# Mutating a minibinder against a haloacid dehalogenase

The target is a haloacid dehalogenase from Erysipelotrichaceae. Its site consists of an exposed β-strand and the neighboring loops and helical turns, where the third strand of a 65-residue minibinder lies.

Target sequence: MVKAVVMDLDGTLLTSDKLVSQPTKDKLDWLAKERGVTLVLASGRTKNRMQDAADAIKLEARNGMLIESNGVALYNFQDGSREVIRKMHDDEVAEVVEVLQKYQCEILIMGDEDVFIMLPKGVKESYYISQNSNMEGMRNRQFYFIDALDQLTQKVNKICVYNRSDKIEELLNMLKQEDLKHAYWMGRALPEWLEIMPEGVSKGHALKKLMDINNWNEDEVVVFGDGENDLSMLEVVTYSVAMDNAMDTVKETANFTTASNDRDGIVKFFNDKEEELL

Starting binder: MRIRVKDSDGNIYEIDDKNIDFIVVFYYRDGTIEIWLKLKEGRLYKWRSFPPGLTLYYEVEKNKD

This is the structural model for those sequences.
Amino acid sequence: MVKAVVMDLDGTLLTSDKLVSQPTKDKLDWLAKERGVTLVLASGRTKNRMQDAADAIKLEARNGMLIESNGVALYNFQDGSREVIRKMHDDEVAEVVEVLQKYQCEILIMGDEDVFIMLPKGVKESYYISQNSNMEGMRNRQFYFIDALDQLTQKVNKICVYNRSDKIEELLNMLKQEDLKHAYWMGRALPEWLEIMPEGVSKGHALKKLMDINNWNEDEVVVFGDGENDLSMLEVVTYSVAMDNAMDTVKETANFTTASNDRDGIVKFFNDKEEELL
Amino acid sequence: MRIRVKDSDGNIYEIDDKNIDFIVVFYYRDGTIEIWLKLKEGRLYKWRSFPPGLTLYYEVEKNKD
């Protein structure tokens, strides 16, 4: 019997219009109310940027949970508590920044609420800001231009670089050659957007922690996803479900595939598996 | 969207425009603060610039149904 449903937002729970469809709302409401299923959202976003989706599925009233920022933190609506699993340590931030400065990168240092920008020496304008290429990522955010790390006023979730896709690919190749003291994992949310995360932070790691705390077995959790940052979650459960719009590698990893995010894939999966799971 | 800003010198600035989608705030190294407005048409423009030394108090009100 399913005890929890874990859903990515963009490309999974959210339609292409960035809304939760009424059939999906109805199905999740039924699962929570009638079958006692815990609802969990897992995203690269922080809680305040997940709030509209959480409201749409009544996550607070259902005592649901969030996996924030690809596993940096867990938020529990039942008691309003937030557990930080792991943020970057100061010496990790310093190491990554030092290497990126050697490569003359514009560096985006991401906190929960704010973004701190370090420009390359001699550069007066932010490439990221001037391109306006991540308009949703700028929504209701505060940006601080800094020259030194002692100007950081928040703990760091991740460090990012935005540049042309060929520059990002070249940077990744160079970073793989570096002899770093600490381990990181590095990936692209977009061809132009590099993310550097501390080792051990992923949606899957956070999910595994939730499963241990709640005594949920691998066959009692259903995970829906579509992107490469969902692979870690899909690998830790029996009912791993790729949306039809997912990348081929994601579909190959998941044990199941369902309809796309625009065709109510979550609803379809539960309807098809009702006797087995519910 | 309606935006109202009061600075620590007591000046008040206000804009109420249905085409505003959201705001972005930049804090520069010299202490300058800029408030930029993103229009629903996808254009970001600078609305106000505040010199170093000021504290801002601002409120943002979105349209309701």

The target strand runs from Arg141 to Phe145, with Ile129, Met135 and Met138 nearby. All structures and effects on binding described here are computed, and none has been tested experimentally. Each step mutates the parent sequence, meaning the best binder so far.

## Step 1: p.Arg29Lys

Binder Arg29, in a loop, forms a salt bridge with target Asp147 and rests against Phe145 and Ile146. With lysine, predicted affinity is essentially unchanged. The salt bridge and Phe145 contact persist, suggesting that either positive side chain serves. The parent sequence stays.

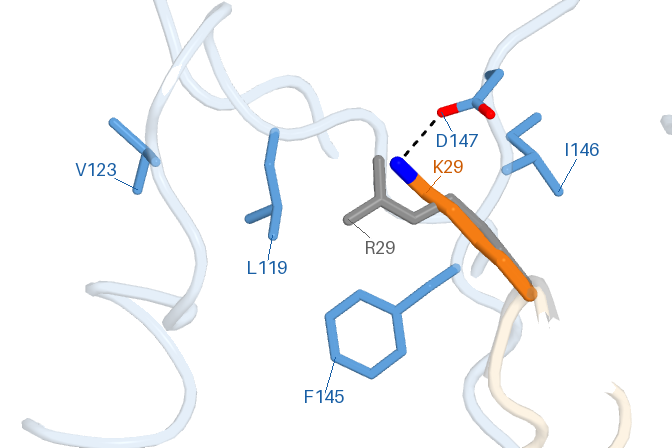
p.Arg29Lys near target Phe145, Ile146 and Asp147, with the old side chain gray, the new one orange and target residues blue. In every panel, a dashed line is a polar contact in that particular model; some don't hold up in repeat predictions, and the text doesn't count them.

## Step 2: p.Phe26Tyr

Phe26, on the binder's third strand, nestles against target Ile129, Phe143 and Phe145. Tyrosine is strongly disfavored by the calculation and is discarded. No reliable bound arrangement emerges, perhaps because these nonpolar neighbors offer the added hydroxyl neither room nor a hydrogen-bond partner.

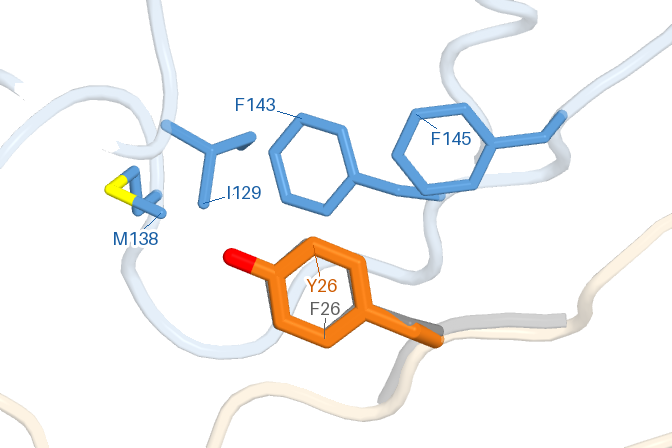
p.Phe26Tyr overlaid on the parent's pose, with target Ile129, Met138, Phe143 and Phe145.

## Step 3: p.Tyr27His

Binder Tyr27 hydrogen-bonds to target Gln142, lies against Gln142 and Tyr144, and pairs its backbone with Phe143 and Phe145. On changing to histidine, the modelled interface improves. His27 retains the pairing and hydrogen-bonds to both Gln142 and Tyr144, while binder Val25 gains contact with Gln142. The compact ring, able to donate and accept hydrogen bonds, probably suits these polar groups. This variant becomes the parent sequence.

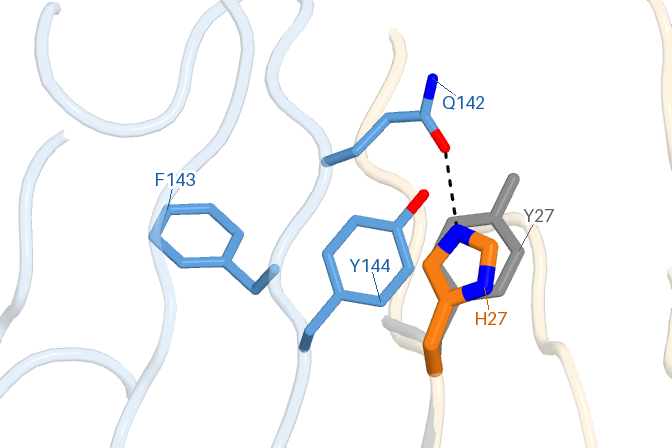
p.Tyr27His with target Gln142, Phe143 and Tyr144.

## Step 4: p.Lys62Pro

Lys62, in a loop near the binder's C-terminus, forms a salt bridge with target Asp52. Proline leaves computed binding about level and is not adopted. It makes no lasting target contact, so this peripheral bridge appears dispensable.

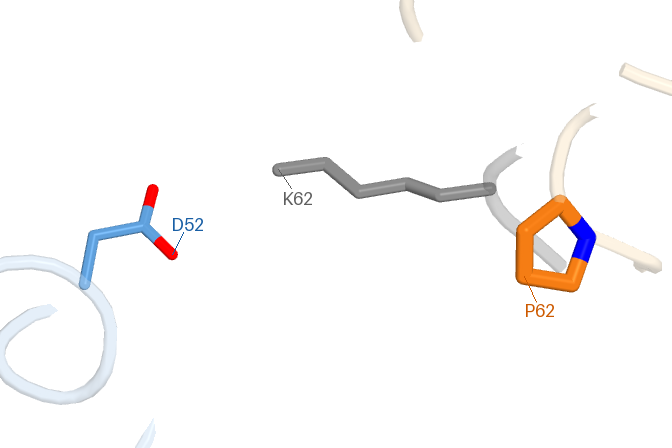
p.Lys62Pro with target Asp52.

## Step 5: p.Val25Phe

Binder Val25 pairs its backbone with target Arg141 and Phe143 and touches Gln142. The phenylalanine variant is comparable by the score, and valine stays. The same contacts remain, suggesting that a larger hydrophobic group fits but adds little.

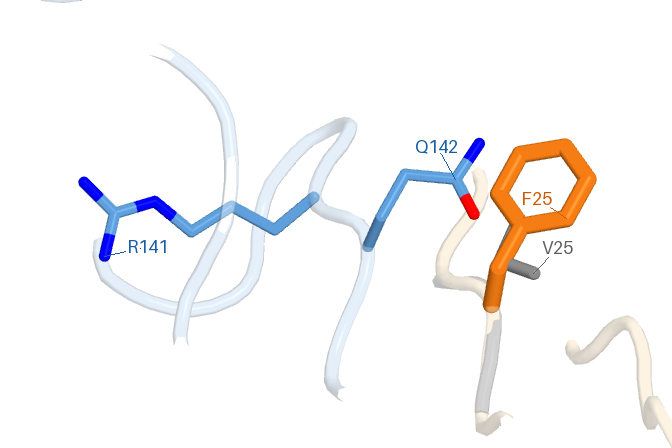
p.Val25Phe with target Arg141 and Gln142.

## Step 6: p.Asp21Glu

Asp21, early in the binder's third strand, forms a salt bridge with target Arg139. Predicted affinity hardly moves with glutamate. The bridge survives and a hydrogen bond involving the backbone is added, so either acid seems adequate. The parent sequence is retained.

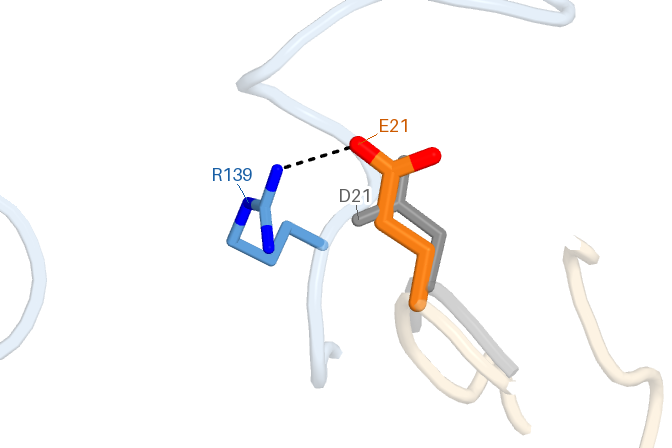
p.Asp21Glu with target Arg139.

## Step 7: p.Lys62Phe

Binder Lys62, still paired with target Asp52, now becomes phenylalanine. The calculation shows no real preference, and lysine remains. The ring only grazes target Asn140, again implying that this position contributes little.

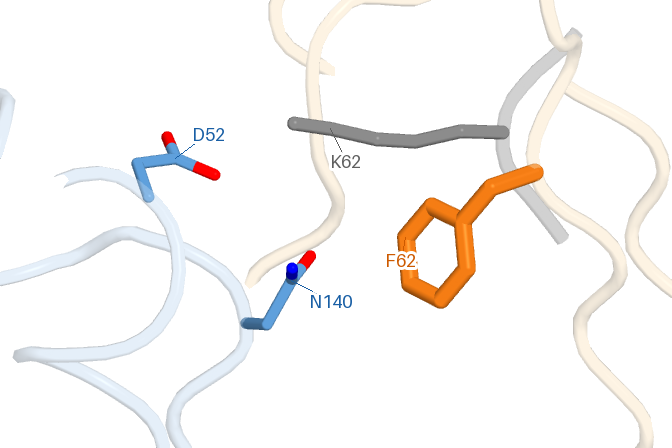
p.Lys62Phe with target Asp52 and Asn140.

## Step 8: p.Phe22Gln

Binder Phe22 lies against target Met138 and Arg139. With glutamine, computed binding goes down sharply, and the mutation is dropped. Gln22 reaches Arg139 but loses Met138. A flexible amide probably cannot replace the broad nonpolar face of the ring.

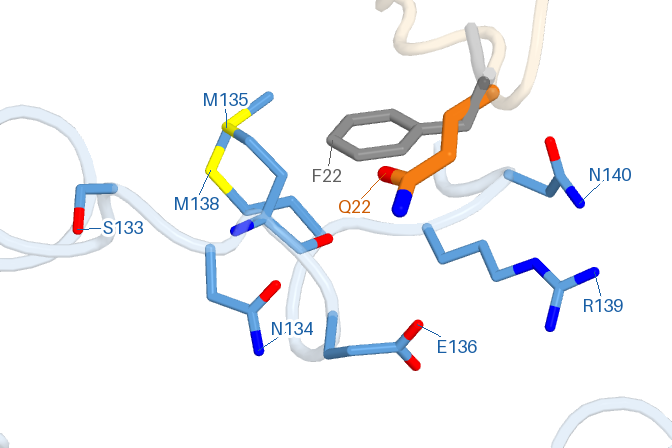
p.Phe22Gln beside the target segment from Ser133 to Asn140.

## Step 9: p.Val25Gln

Binder Val25, paired with target Arg141 and Phe143, is replaced by glutamine. The modelled interface deteriorates greatly, so valine is kept. Gln25 still touches Gln142 and pairs with Phe143, but the Arg141 pairing disappears, as does a hydrogen bond from binder Ile23 to target Asn140. Since phenylalanine is tolerated, a hydrophobic, strand-favoring residue may be needed to hold the backbone in place.

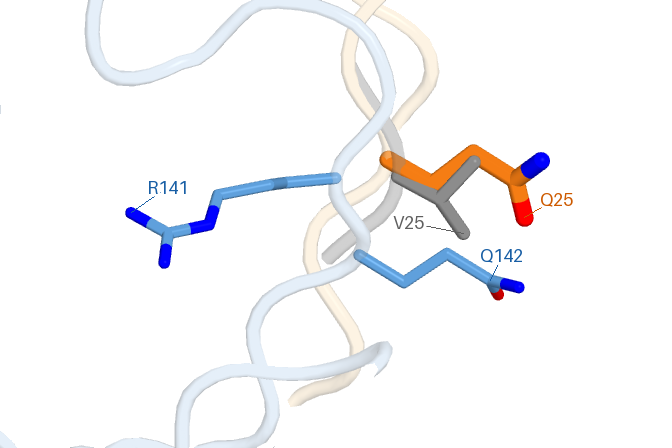
p.Val25Gln with target Arg141 and Gln142.

## Step 10: p.Ile23Trp and p.Trp47Leu

Binder Ile23 touches target Asn140 and bonds to it through the backbone, while Trp47, on the fifth strand, has no persistent target contact. The double mutant is superior by the score and becomes the parent sequence.

Trp23 adds a hydrogen bond to Asn140 and spreads across Asn140, Arg141 and Gln142, whereas Leu47 stays clear of the target. Nearby, binder Val24 gains target Met135, Phe26 loses Phe145, and both Phe22 and the like-charged Asp21 approach target Glu136. The large indole ring is a plausible source of the gain, but neither mutation is tested alone.

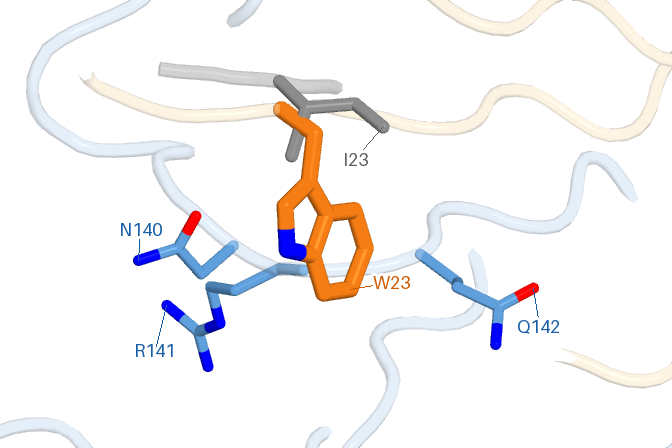
p.Ile23Trp with target Asn140, Arg141 and Gln142.

## Step 11: p.Val24Ala and p.His27Thr

Binder Val24 sits against target Met135, Met138 and Phe143, and His27 hydrogen-bonds to Gln142 and Tyr144. Predicted affinity decreases when both are changed, and the pair is set aside. Ala24 only brushes the target. Thr27 keeps the backbone pairing and Tyr144 contact but loses histidine's hydrogen bonds to Gln142 and Tyr144. Either loss, or both, could be responsible.

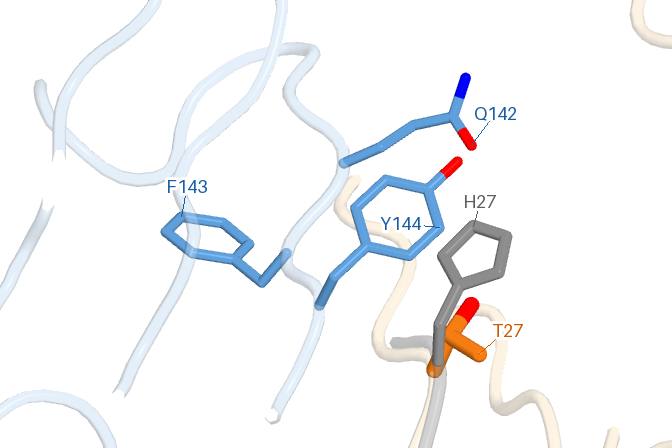
p.His27Thr with target Gln142, Phe143 and Tyr144.

## Step 12: p.Trp36Phe

Trp36, on the binder's fourth strand, contacts target Met135. Computed binding holds steady with phenylalanine. The smaller ring reaches the same methionine and apparently suffices, but the parent sequence stays.

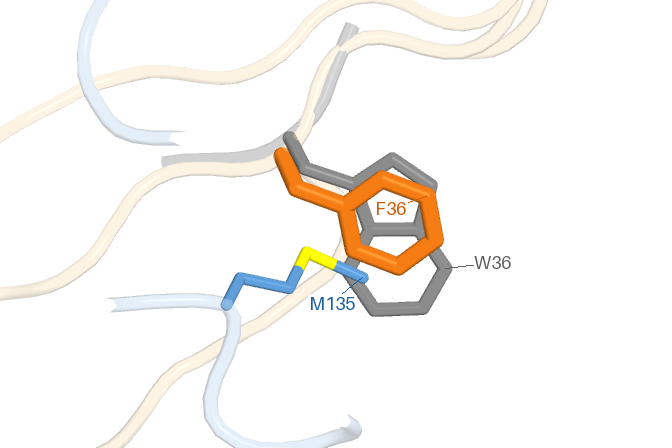
p.Trp36Phe with target Met135.

## Step 13: p.Trp23Glu

Binder Trp23 covers target Asn140, Arg141 and Gln142 and hydrogen-bonds to Asn140. The glutamate variant is far inferior by the score and is abandoned. Its placement on the target is uncertain, so no contacts explain the result. Because isoleucine and tryptophan both support a modelled complex, nonpolar bulk may matter more here than a charge complementary to Arg141.

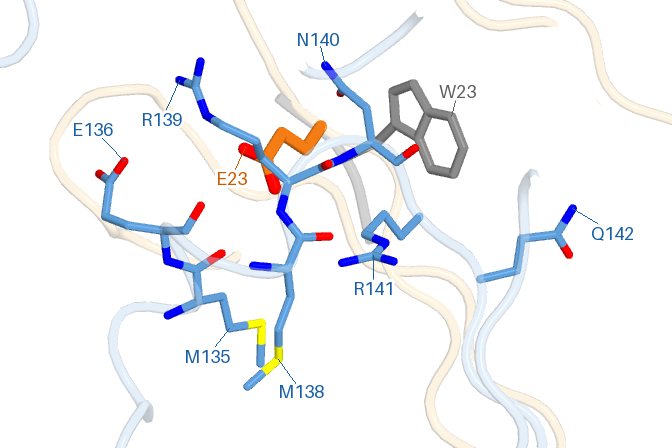
p.Trp23Glu overlaid on the parent's pose, with target residues including Asn140, Arg141 and Gln142.

## Step 14: p.Phe26Leu and p.Leu44Met

Binder Phe26 now contacts target Ile129, Met135, Met138 and Phe143, while Leu44, on the fifth strand, touches Asn134 and Met135. Together the mutations leave predicted affinity much the same and are not carried forward. Leu26 keeps Ile129 and Phe143, and Met44 shifts to Ser133. Leucine may preserve the essential hydrophobic contact, although compensation between the mutations cannot be excluded.

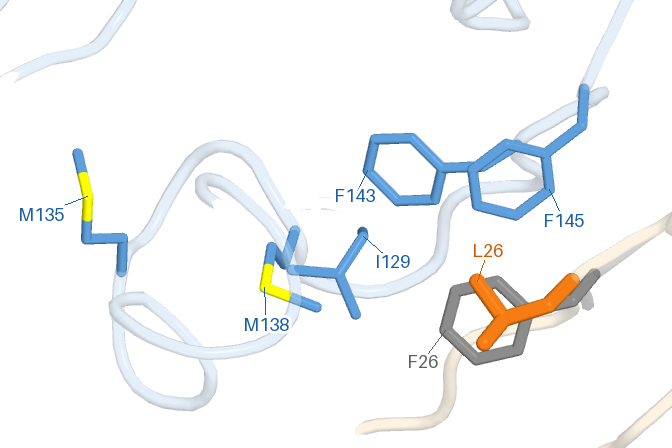
p.Phe26Leu with target Ile129, Met135, Met138, Phe143 and Phe145.

## Step 15: p.Phe26Val and p.His27Leu

Binder Phe26 occupies the target's hydrophobic patch around Phe143, and His27 bonds to Gln142 and Tyr144. The calculation heavily disfavors this double mutant, leaving the parent sequence in place. No dependable complex is predicted. Valine may be too short for the patch, and leucine cannot form side-chain hydrogen bonds, but their effects cannot be separated.

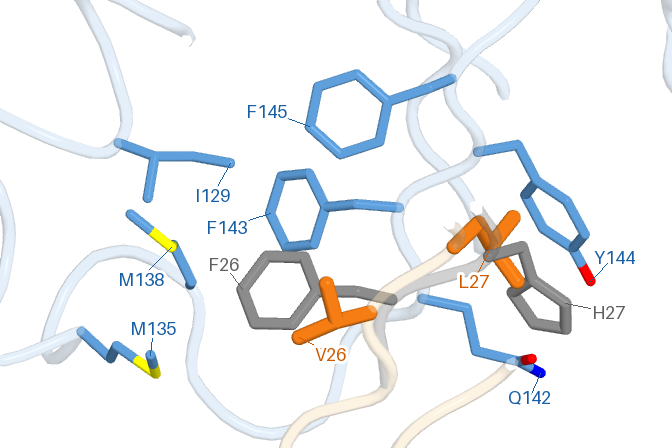
p.Phe26Val and p.His27Leu overlaid on the parent's pose, with target residues including Ile129, Gln142, Phe143 and Tyr144.

## The resulting design

The best design is that of step 10, carrying p.Ile23Trp, p.Tyr27His and p.Trp47Leu. It is far superior to the starting binder by the score, and its interface is predicted with confidence.

Final binder: MRIRVKDSDGNIYEIDDKNIDFWVVFHYRDGTIEIWLKLKEGRLYKLRSFPPGLTLYYEVEKNKD

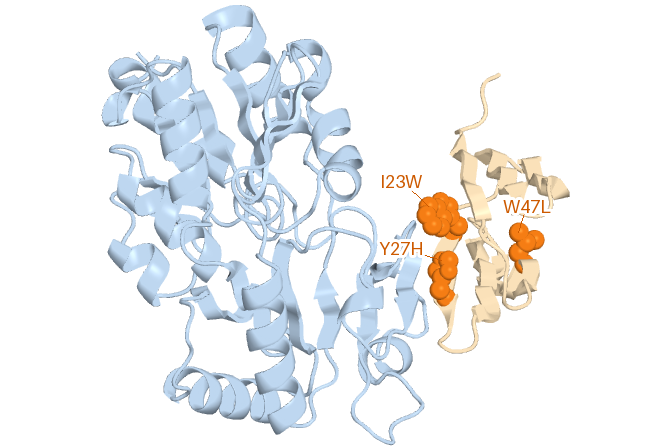
The whole final complex, with the target pale blue, the binder pale orange and side chains that differ from the start as orange spheres.

## What this target wants from a binder

The predictions favor a strand whose backbone, at binder positions 23, 25 and 27, pairs with target Asn140, Arg141, Phe143 and Phe145. On one face, they favor hydrophobic side chains toward target Ile129, Met135, Met138 and Phe143: phenylalanine at 22, probably valine over alanine at 24, and phenylalanine or perhaps leucine at 26. On the other, the preferred combination is tryptophan at 23, valine or phenylalanine at 25, and histidine at 27 to hydrogen-bond with target Gln142 and Tyr144.

At the ends, either acid at binder position 21 complements target Arg139, and arginine or lysine at 29 complements Asp147. Position 36 accepts either aromatic residue tried, and 62 appears largely indifferent. The calculations argue most clearly against glutamine at 22 or 25, glutamate at 23 and tyrosine at 26, each of which puts a polar group on a nonpolar position of the pairing strand.